# Nanobody substitutions against a Hyphomicrobiales DUF4258 protein

The site on this DUF4258 domain-containing protein from Hyphomicrobiales poses a mixed chemical problem: hydrophobic strand residues lie beside a helix carrying basic side chains, among loops of both charges. A binder must cover the nonpolar surface without stranding polar groups. All structures and binding outcomes described here were computed, not measured.

Target sequence: MSNILRRVQTLVRSGDYIVSRHGFRELAADDIVAEEALGGIEAAFVVEEYLESRKEPSVLVLQYDRGGRPIHVMWGVPRNAGRPAILVTAYRPAPERWSNDFKRRLK

Starting nanobody: QVQLQESGGGLVQAGGSLRLSCAASGTTDSIIWSGWYRQAPGKERELVAGINDGGRTNYADSVKGRFTISRDNAKNTVYLQMNSLKPEDTAVYYCAVLEDQGSRDGGFDFYWGQGTQVTVSS

Predicted complex (target, then binder):
């Protein structure tokens, strides 16, 4: 299991998270129920990790809603502080930009 | 960009109180979360208290009931009221904010203040 994903799961479980304004707008735009994005983290699959950039560490994960439709959620964790977790964005992945299982970015 | 200036630290006897202030300047309307961290020598920096733009607060267990975070949006200032101080609270206290510029590449910006020393004597 990814170290950053494990950290995010712990933080969300304990209520140590925030949703960014961009993340909130993206949830609404794609009709993603916020509770499903938060609760689904426990069964999430890592799609990409962003650990070495100048920006704060983050992870893109794959979840599914109650209807079985895919959701991508991006979580960040501040470097050197370890909390809170930040829901940076969430969206329904486009089939033309992602593999059939939504785990790999297409070129 | 956001710049942060802490004030209010100092030397205080155990059982005393201090109020820390963190004034933000720059693109302050993009701030969605503010917090206070502390770091004692030889220890990792830890979150003490946080507050989001909706007013929801979060505290470390070691300070619950003694410390209160609050925000004055008109002054772009976050406060930490520290009561019933203990020698274990001795640390450099850092203000931090999360700025949300709407970046789609997973970007958020996390800014730190320079820190203010709090020393609690027995």
């Amino acid at each position: 299991m990814s170290n950053i994903l494990r950290r995010v799961q712990t933080l969300v479980r304990s209520g140590d998270y925030i949703v960014s304004r961009h993340g909130f707008r993206e949830l609404a735009a794609d009709d993603i129920v916020a509770e499903e994005a938060l609760g689904g983290i426990e069964a999430a699959f890592v799609v990409e990790e962003y650990l070495e950039s100048r920006k704060e560490p983050s992870v893109l994960v794959l979840q599914y809603d109650r209807g079985g439709r895919p959701i991508h959620v991006m979580w960040g964790v501040p470097r050197n502080a370890g909390r809170p977790a930040i829901l940076v964005t969430a969206y329904r992945p486009a089939p033309e930009r992602w593999s059939n299982d939504f785990k790999r970015r297409l070129k | 960009q956001v710049q942060l200036q802490e004030s209010g630290g100092g030397l205080v006897q155990a059982g005393g109180s201090l109020r820390l202030s963190c004034a933000a300047s720059g693109t302050t309307d993009s701030i969605i979360w503010s917090g206070w961290y502390r770091q004692a020598p030889g220890k990792e920096r830890e979150l003490v208290a946080g507050i989001n733009d909706g007013g929801r607060t979060n505290y470390a267990d070691s300070v619950k009931g003694r410390f209160t975070i609050s925000r004055d949006n008109a002054k772009n200032t976050v406060y930490l009221q520290m009561n019933s101080l203990k020698p274990e609270d001795t640390a450099v206290y850092y203000c931090a904010v999360l700025e949300d510029q709407g970046s789609r590449d997973g970007g958020f910006d996390f800014y730190w203040g320079q820190g203010t020393q709090v020393t609690v004597s027995s």

Residues are numbered sequentially along each chain, not by an antibody scheme. Initially, the nanobody's CDR1 lay against target Ile18, Ser20 and Arg21, while CDR3 reached the helix and the strand residues Ile86 and Val88. Framework residues covered the target loop at Ala81 and Arg83. Each mutant was made from, and compared with, the best design so far, called the working design. All substitutions were in the nanobody.

## Asp53→Tyr

Asp53 in CDR2 formed a salt bridge with target Arg21. The mutant ranked worse and was set aside. It could not be placed on the target with confidence, so lost charge pairing is only a tentative explanation.

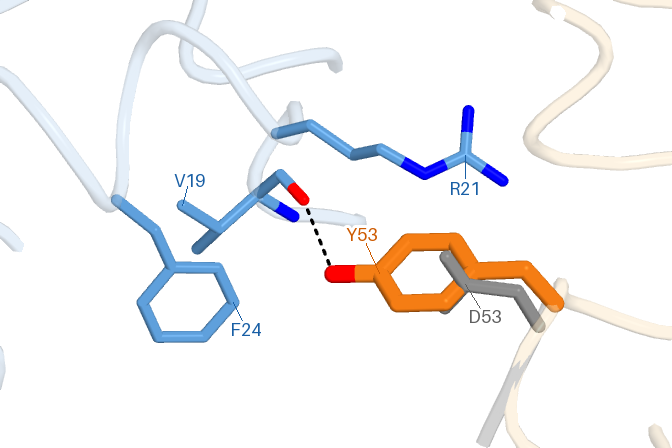
Asp53→Tyr near Val19, Arg21 and Phe24, with the old side chain gray, the new one orange and target residues blue. These views use one predicted model apiece and draw its polar contacts as dashes; the text follows the consensus of the predictions, so the two can differ.

## Gly102→Asp/Asp105→Glu

In CDR3, Gly102 grazed target His22 and Arg25, and Asp105 paired with target Lys55. The combination was predicted to strengthen binding and became the working design. Asp102 formed a salt bridge with Arg25, Glu105 kept only light contacts, and nanobody Ser103 gained a backbone hydrogen bond to His22. Anchoring the loop to the helix may have outweighed the lost Lys55 bridge, though neither substitution was tested alone.

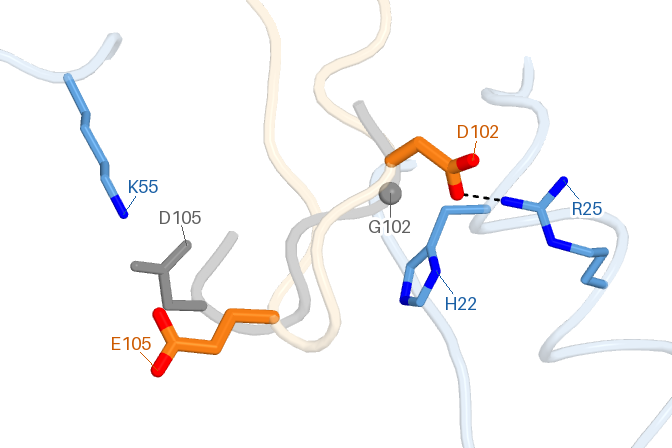
Gly102→Asp/Asp105→Glu with target His22, Arg25 and Lys55.

## Gly106→Asn

Gly106 in CDR3 lay lightly against target His22 and Val88. With asparagine, the design ranked worse. Asn106 packed against target Lys55 and nanobody Arg104 paired with target Glu26, but the Ser103 bond to His22 disappeared. The loop may need glycine's backbone freedom here.

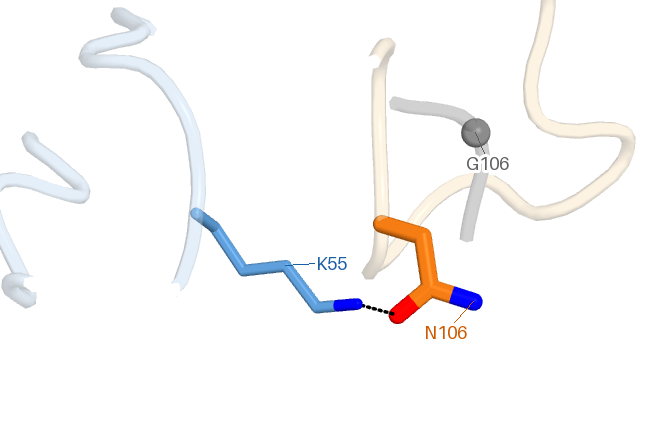
Gly106→Asn near target Lys55, with the old binder overlaid on the new pose.

## Asp102→Tyr

Asp102 held the salt bridge to target Arg25. Tyrosine was predicted to weaken binding, and aspartate stayed. The ring still packed against Arg25, suggesting that charge pairing was worth more here than contact alone.

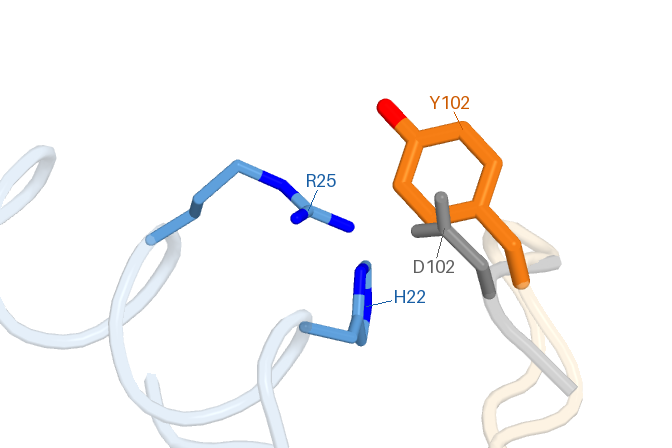
Asp102→Tyr with target His22 and Arg25.

## Gly107→Ser

Gly107 in CDR3 made only glancing contact with target Val88. The serine mutant ranked worse. Ser107 brushed Lys55 and Val88, while nanobody Leu98 lost its packing on target Pro84. These small changes did not clearly explain the result.

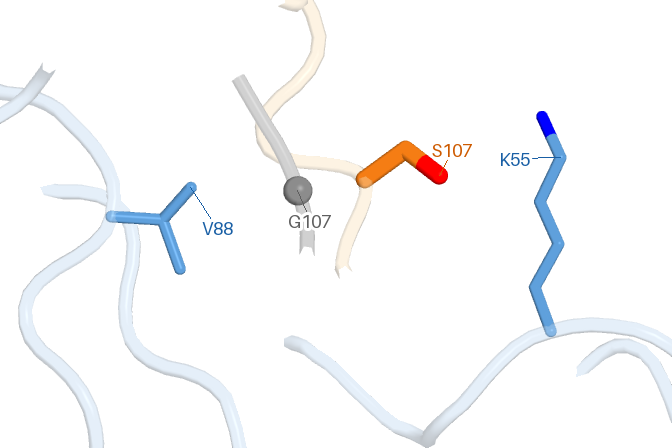
Gly107→Ser with target Lys55 and Val88.

## Ser103→Phe

Ser103 was hydrogen-bonded through its backbone to target His22. Predicted binding weakened greatly with phenylalanine. The ring packed on His22, Val88 and Thr89, but the nanobody shifted, and its Asp29 and Ile31 lost their backbone bonds to target Arg21. Making room for the ring probably displaced CDR1.

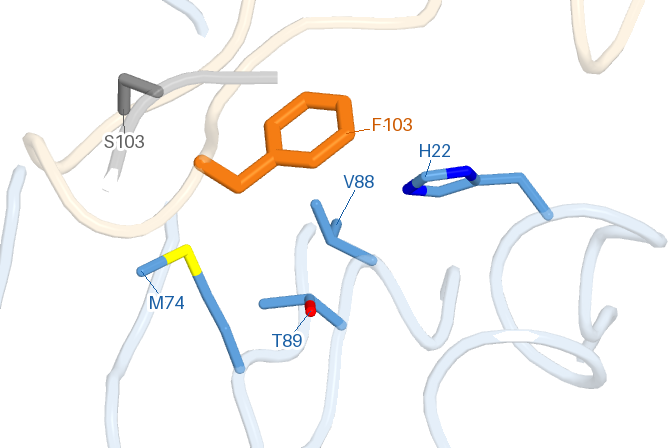
Ser103→Phe with target His22, Met74, Val88 and Thr89, the old binder overlaid on the new pose.

## Ser30→Asn/Asp100→Ser

Ser30 in CDR1 grazed target Arg21, and Asp100 in CDR3 hydrogen-bonded to that residue's backbone. This mutant ranked worse and was dropped. Asn30 had no persistent contact, Ser100 only skimmed His22 and Val88, and the nanobody moved, breaking the Ile31 bond to Arg21. Loss of the carboxylate was a plausible cause, though it was not isolated.

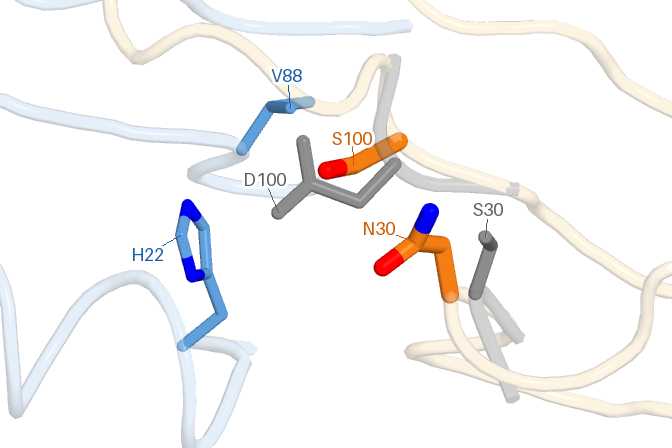
Ser30→Asn/Asp100→Ser with target His22 and Val88, the old binder overlaid on the new pose.

## Leu98→Val

Leu98, near the base of CDR3, packed on target Pro84 and Ile86. Valine was predicted to strengthen binding and entered the working design. It kept Ile86 and exchanged Pro84 for Ile18. The shorter, branched side chain may have fitted more comfortably against the strand isoleucines.

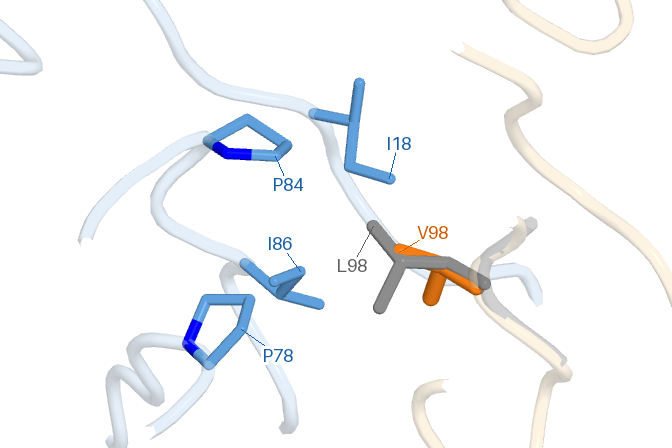
Leu98→Val with target Ile18, Pro78, Pro84 and Ile86.

## Ser30→Asn

Ser30, still at the edge of target Arg21, was now replaced alone. The ranking was essentially unchanged, and serine was retained. Asn30 made the same marginal contact. This pointed toward Asp100→Ser as the costly half of the earlier pair, although the background had since changed.

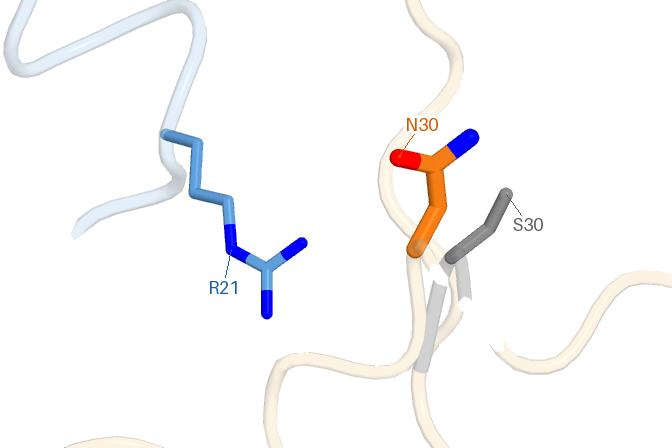
Ser30→Asn with target Arg21.

## Val98→Met/Phe108→Thr

Val98 rested on target Ile18 and Ile86, while Phe108 in CDR3 packed against Glu56, Gly76, Val77, Pro78, Ile86 and Val88. The mutant ranked far worse. No reliable binding geometry emerged. Threonine could hardly fill the space left by the ring, but the longer methionine may also have interfered.

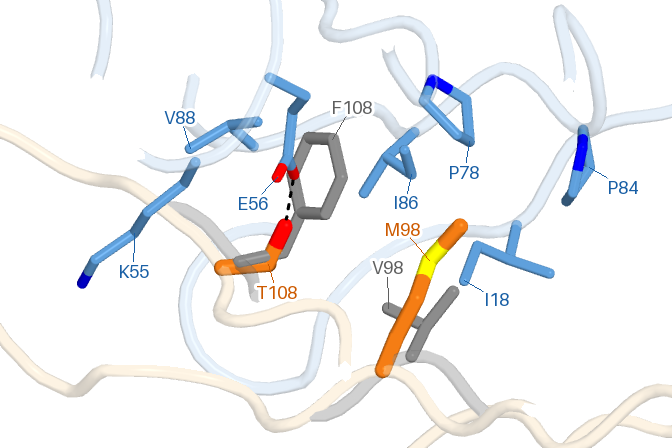
Val98→Met/Phe108→Thr with target residues including Ile18, Pro78, Ile86 and Val88.

## Ser103→Leu

In the working design, Ser103 now only brushed target Lys55. Leucine was predicted to weaken binding sharply. It made little contact with His22 and Thr89, while nanobody Ile32 lost its packing on target Arg21, and Val98 its packing on Ile18. As with phenylalanine, hydrophobic bulk here appeared to disturb contacts elsewhere.

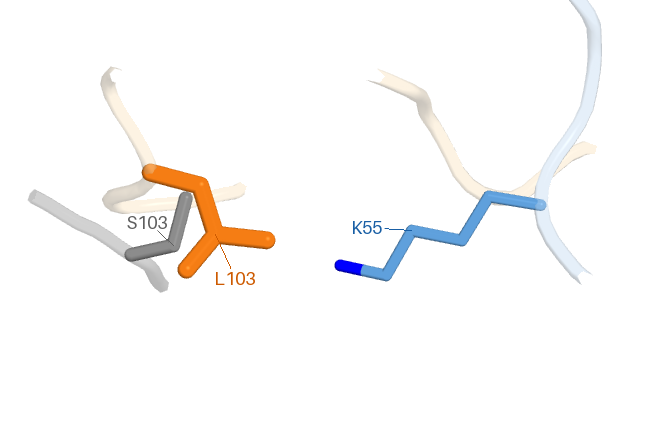
Ser103→Leu near target Lys55, with the old binder overlaid on the new pose.

## Ile31→Val/Asp100→Gly

Ile31 in CDR1 bonded to target Arg21 through its own backbone, and Asp100 bonded to the Arg21 backbone. Replacing both gave a design that ranked far worse. Neither new residue held a lasting contact, the nanobody shifted, and its Asp29 and Ile32 also let go of Arg21. Glycine's lack of a side chain was the likelier cause, since valine resembles isoleucine, but the effects were not separated.

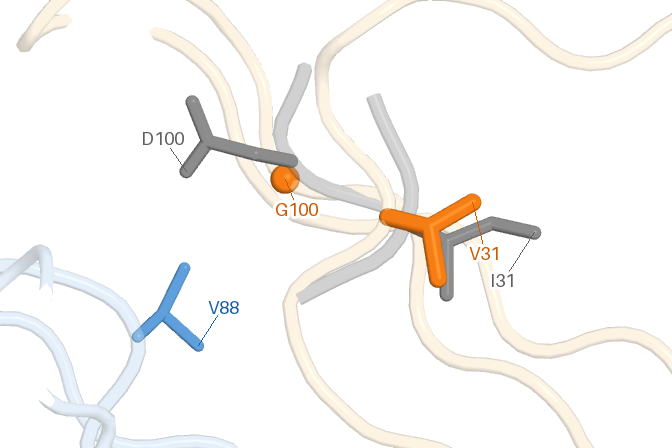
Ile31→Val/Asp100→Gly near target Val88, with the old binder overlaid on the new pose.

## Asp29→Ser

Asp29 in CDR1 made a backbone hydrogen bond to target Arg21. Serine left predicted binding about the same and was not adopted. The bond persisted, as expected for a contact that does not use the side chain.

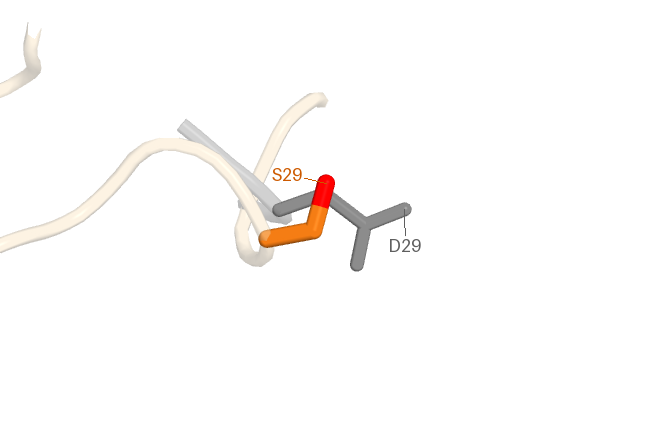
Asp29→Ser, with no target residue close enough to be drawn.

## Ile32→Leu/Asn58→Asp

Ile32 in CDR1 packed on target Ile18, Ser20 and Arg21, and Asn58 in CDR2 hydrogen-bonded to target Asp16. Together, the substitutions were predicted to weaken binding greatly. Leu32 kept the same partners, whereas Asp58 lost its hold on the target. Repulsion from Asp16 was a reasonable explanation, although a poorer leucine fit could not be excluded.

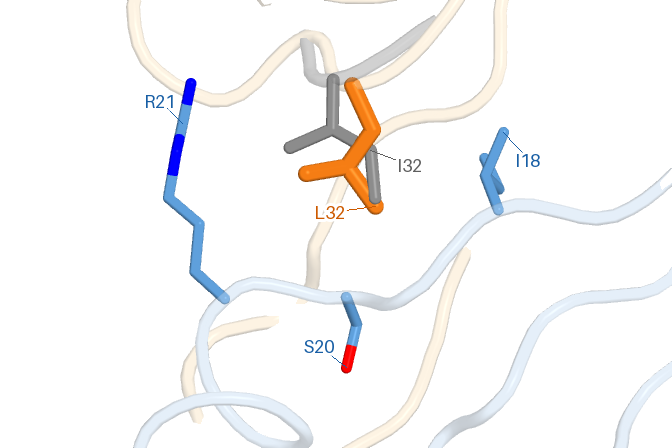
Ile32→Leu with target Ile18, Ser20 and Arg21.

## Asp53→Ile/Phe110→Gly

Asp53 paired with target Arg21, and Phe110 in CDR3 covered target Glu56, Pro78 and Ala81. The mutant ranked worse, leaving the working design in place. In a shifted pose, Ile53 packed on Ile18 and the Gly110 backbone bonded to Glu56. Nanobody Asp29 took over the Arg21 salt bridge, but CDR1 lost its backbone bonds to that residue. Removing either the charge or the ring could have been responsible.

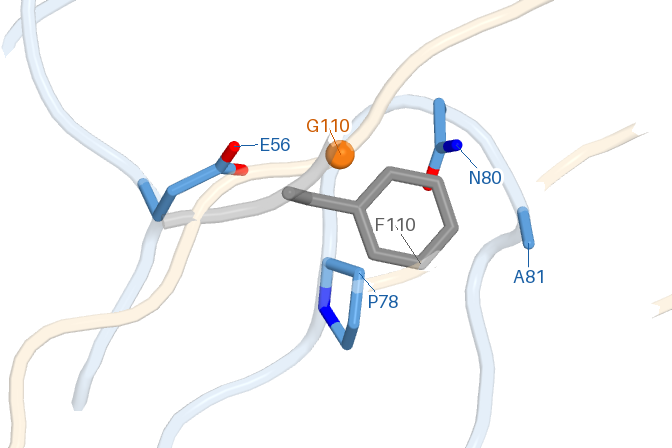
Phe110→Gly with target Glu56, Pro78, Asn80 and Ala81.

## Asp100→Glu

Asp100 hydrogen-bonded to the backbone of target Arg21. Glutamate ranked better and was carried forward. It bonded to the backbones of both Arg21 and His22 and packed against Ser20 and Arg21. The extra methylene probably brought the carboxylate closer to the start of the helix, where exposed backbone NH groups suit a negative charge.

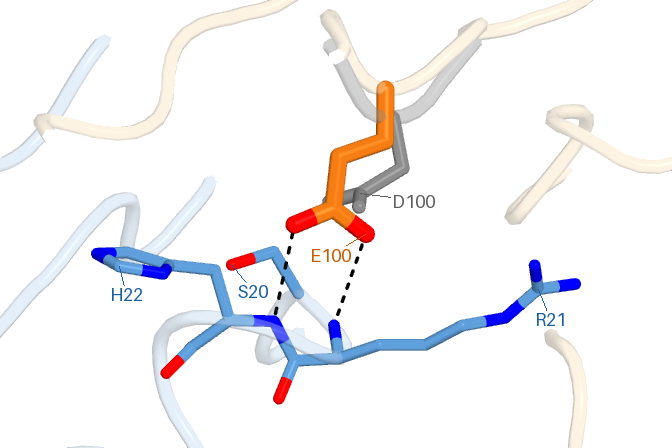
Asp100→Glu with target Ser20, Arg21 and His22.

## Glu100→Gln

Glu100 engaged target Ser20, Arg21 and His22. Glutamine, similar in size but neutral, was predicted to weaken binding severely. It left the helix and bonded to the backbone of target Val88, while nanobody Ile32 lost Arg21 and Asn58 lost Asp16. Length alone was apparently insufficient without the charge.

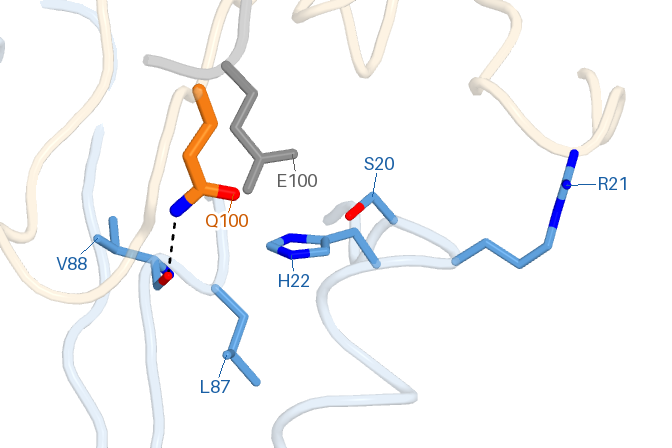
Glu100→Gln with target Ser20, Arg21, His22, Leu87 and Val88.

## Glu100→Tyr

Glu100, with its bonds to the helix backbone, was next exchanged for an aromatic residue. This mutant ranked far worse. Tyr100 packed on target His22, Val88 and Thr89, the nanobody moved, and CDR1 lost its backbone bonds to Arg21. Ring packing seemed unable to replace the carboxylate.

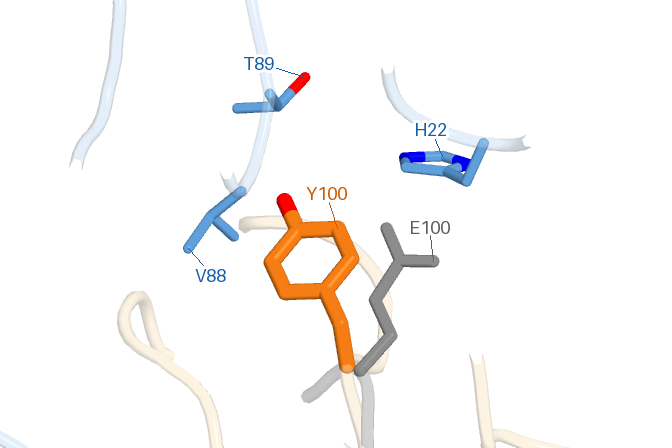
Glu100→Tyr with target His22, Val88 and Thr89, the old binder overlaid on the new pose.

## The resulting design and the target's preferences

The best design carried Leu98→Val/Asp100→Glu/Gly102→Asp/Asp105→Glu, all in CDR3. It ranked far better than the starting nanobody, and its interface was predicted with confidence.

Final nanobody: QVQLQESGGGLVQAGGSLRLSCAASGTTDSIIWSGWYRQAPGKERELVAGINDGGRTNYADSVKGRFTISRDNAKNTVYLQMNSLKPEDTAVYYCAVVEEQDSREGGFDFYWGQGTQVTVSS

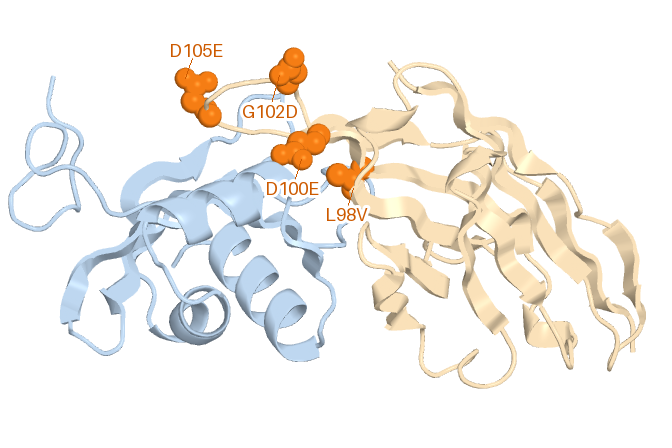
The final complex, with the target pale blue, the nanobody pale orange and side chains that differ from the start as orange spheres.

The predictions favored a binder that held the start of the target helix with acidic side chains. The clearest preference was at nanobody position 100, where glutamate outranked aspartate, glutamine and tyrosine. Asp53 and the backbones of residues 29 and 31 also secured target Arg21. Aspartate was preferred to tyrosine at 102, although its Arg25 bridge was not among the final contacts.

On the hydrophobic surface, the predictions favored compact Val98 against target Ile18 and Ile86. Nanobody Ile32, Trp33, Phe108 and Phe110 supplied further packing, and Asn58 offered a neutral partner to target Asp16, but none was tested individually. Positions 29 and 30 tolerated the small polar replacements tried.

The predictions argued against neutralizing position 100, placing hydrophobic bulk at 103, or replacing Gly106 or Gly107, and less certainly against an acid at 58 or removal of the CDR3 phenylalanines. New packing did not compensate when it cost the nanobody its hold on target Arg21.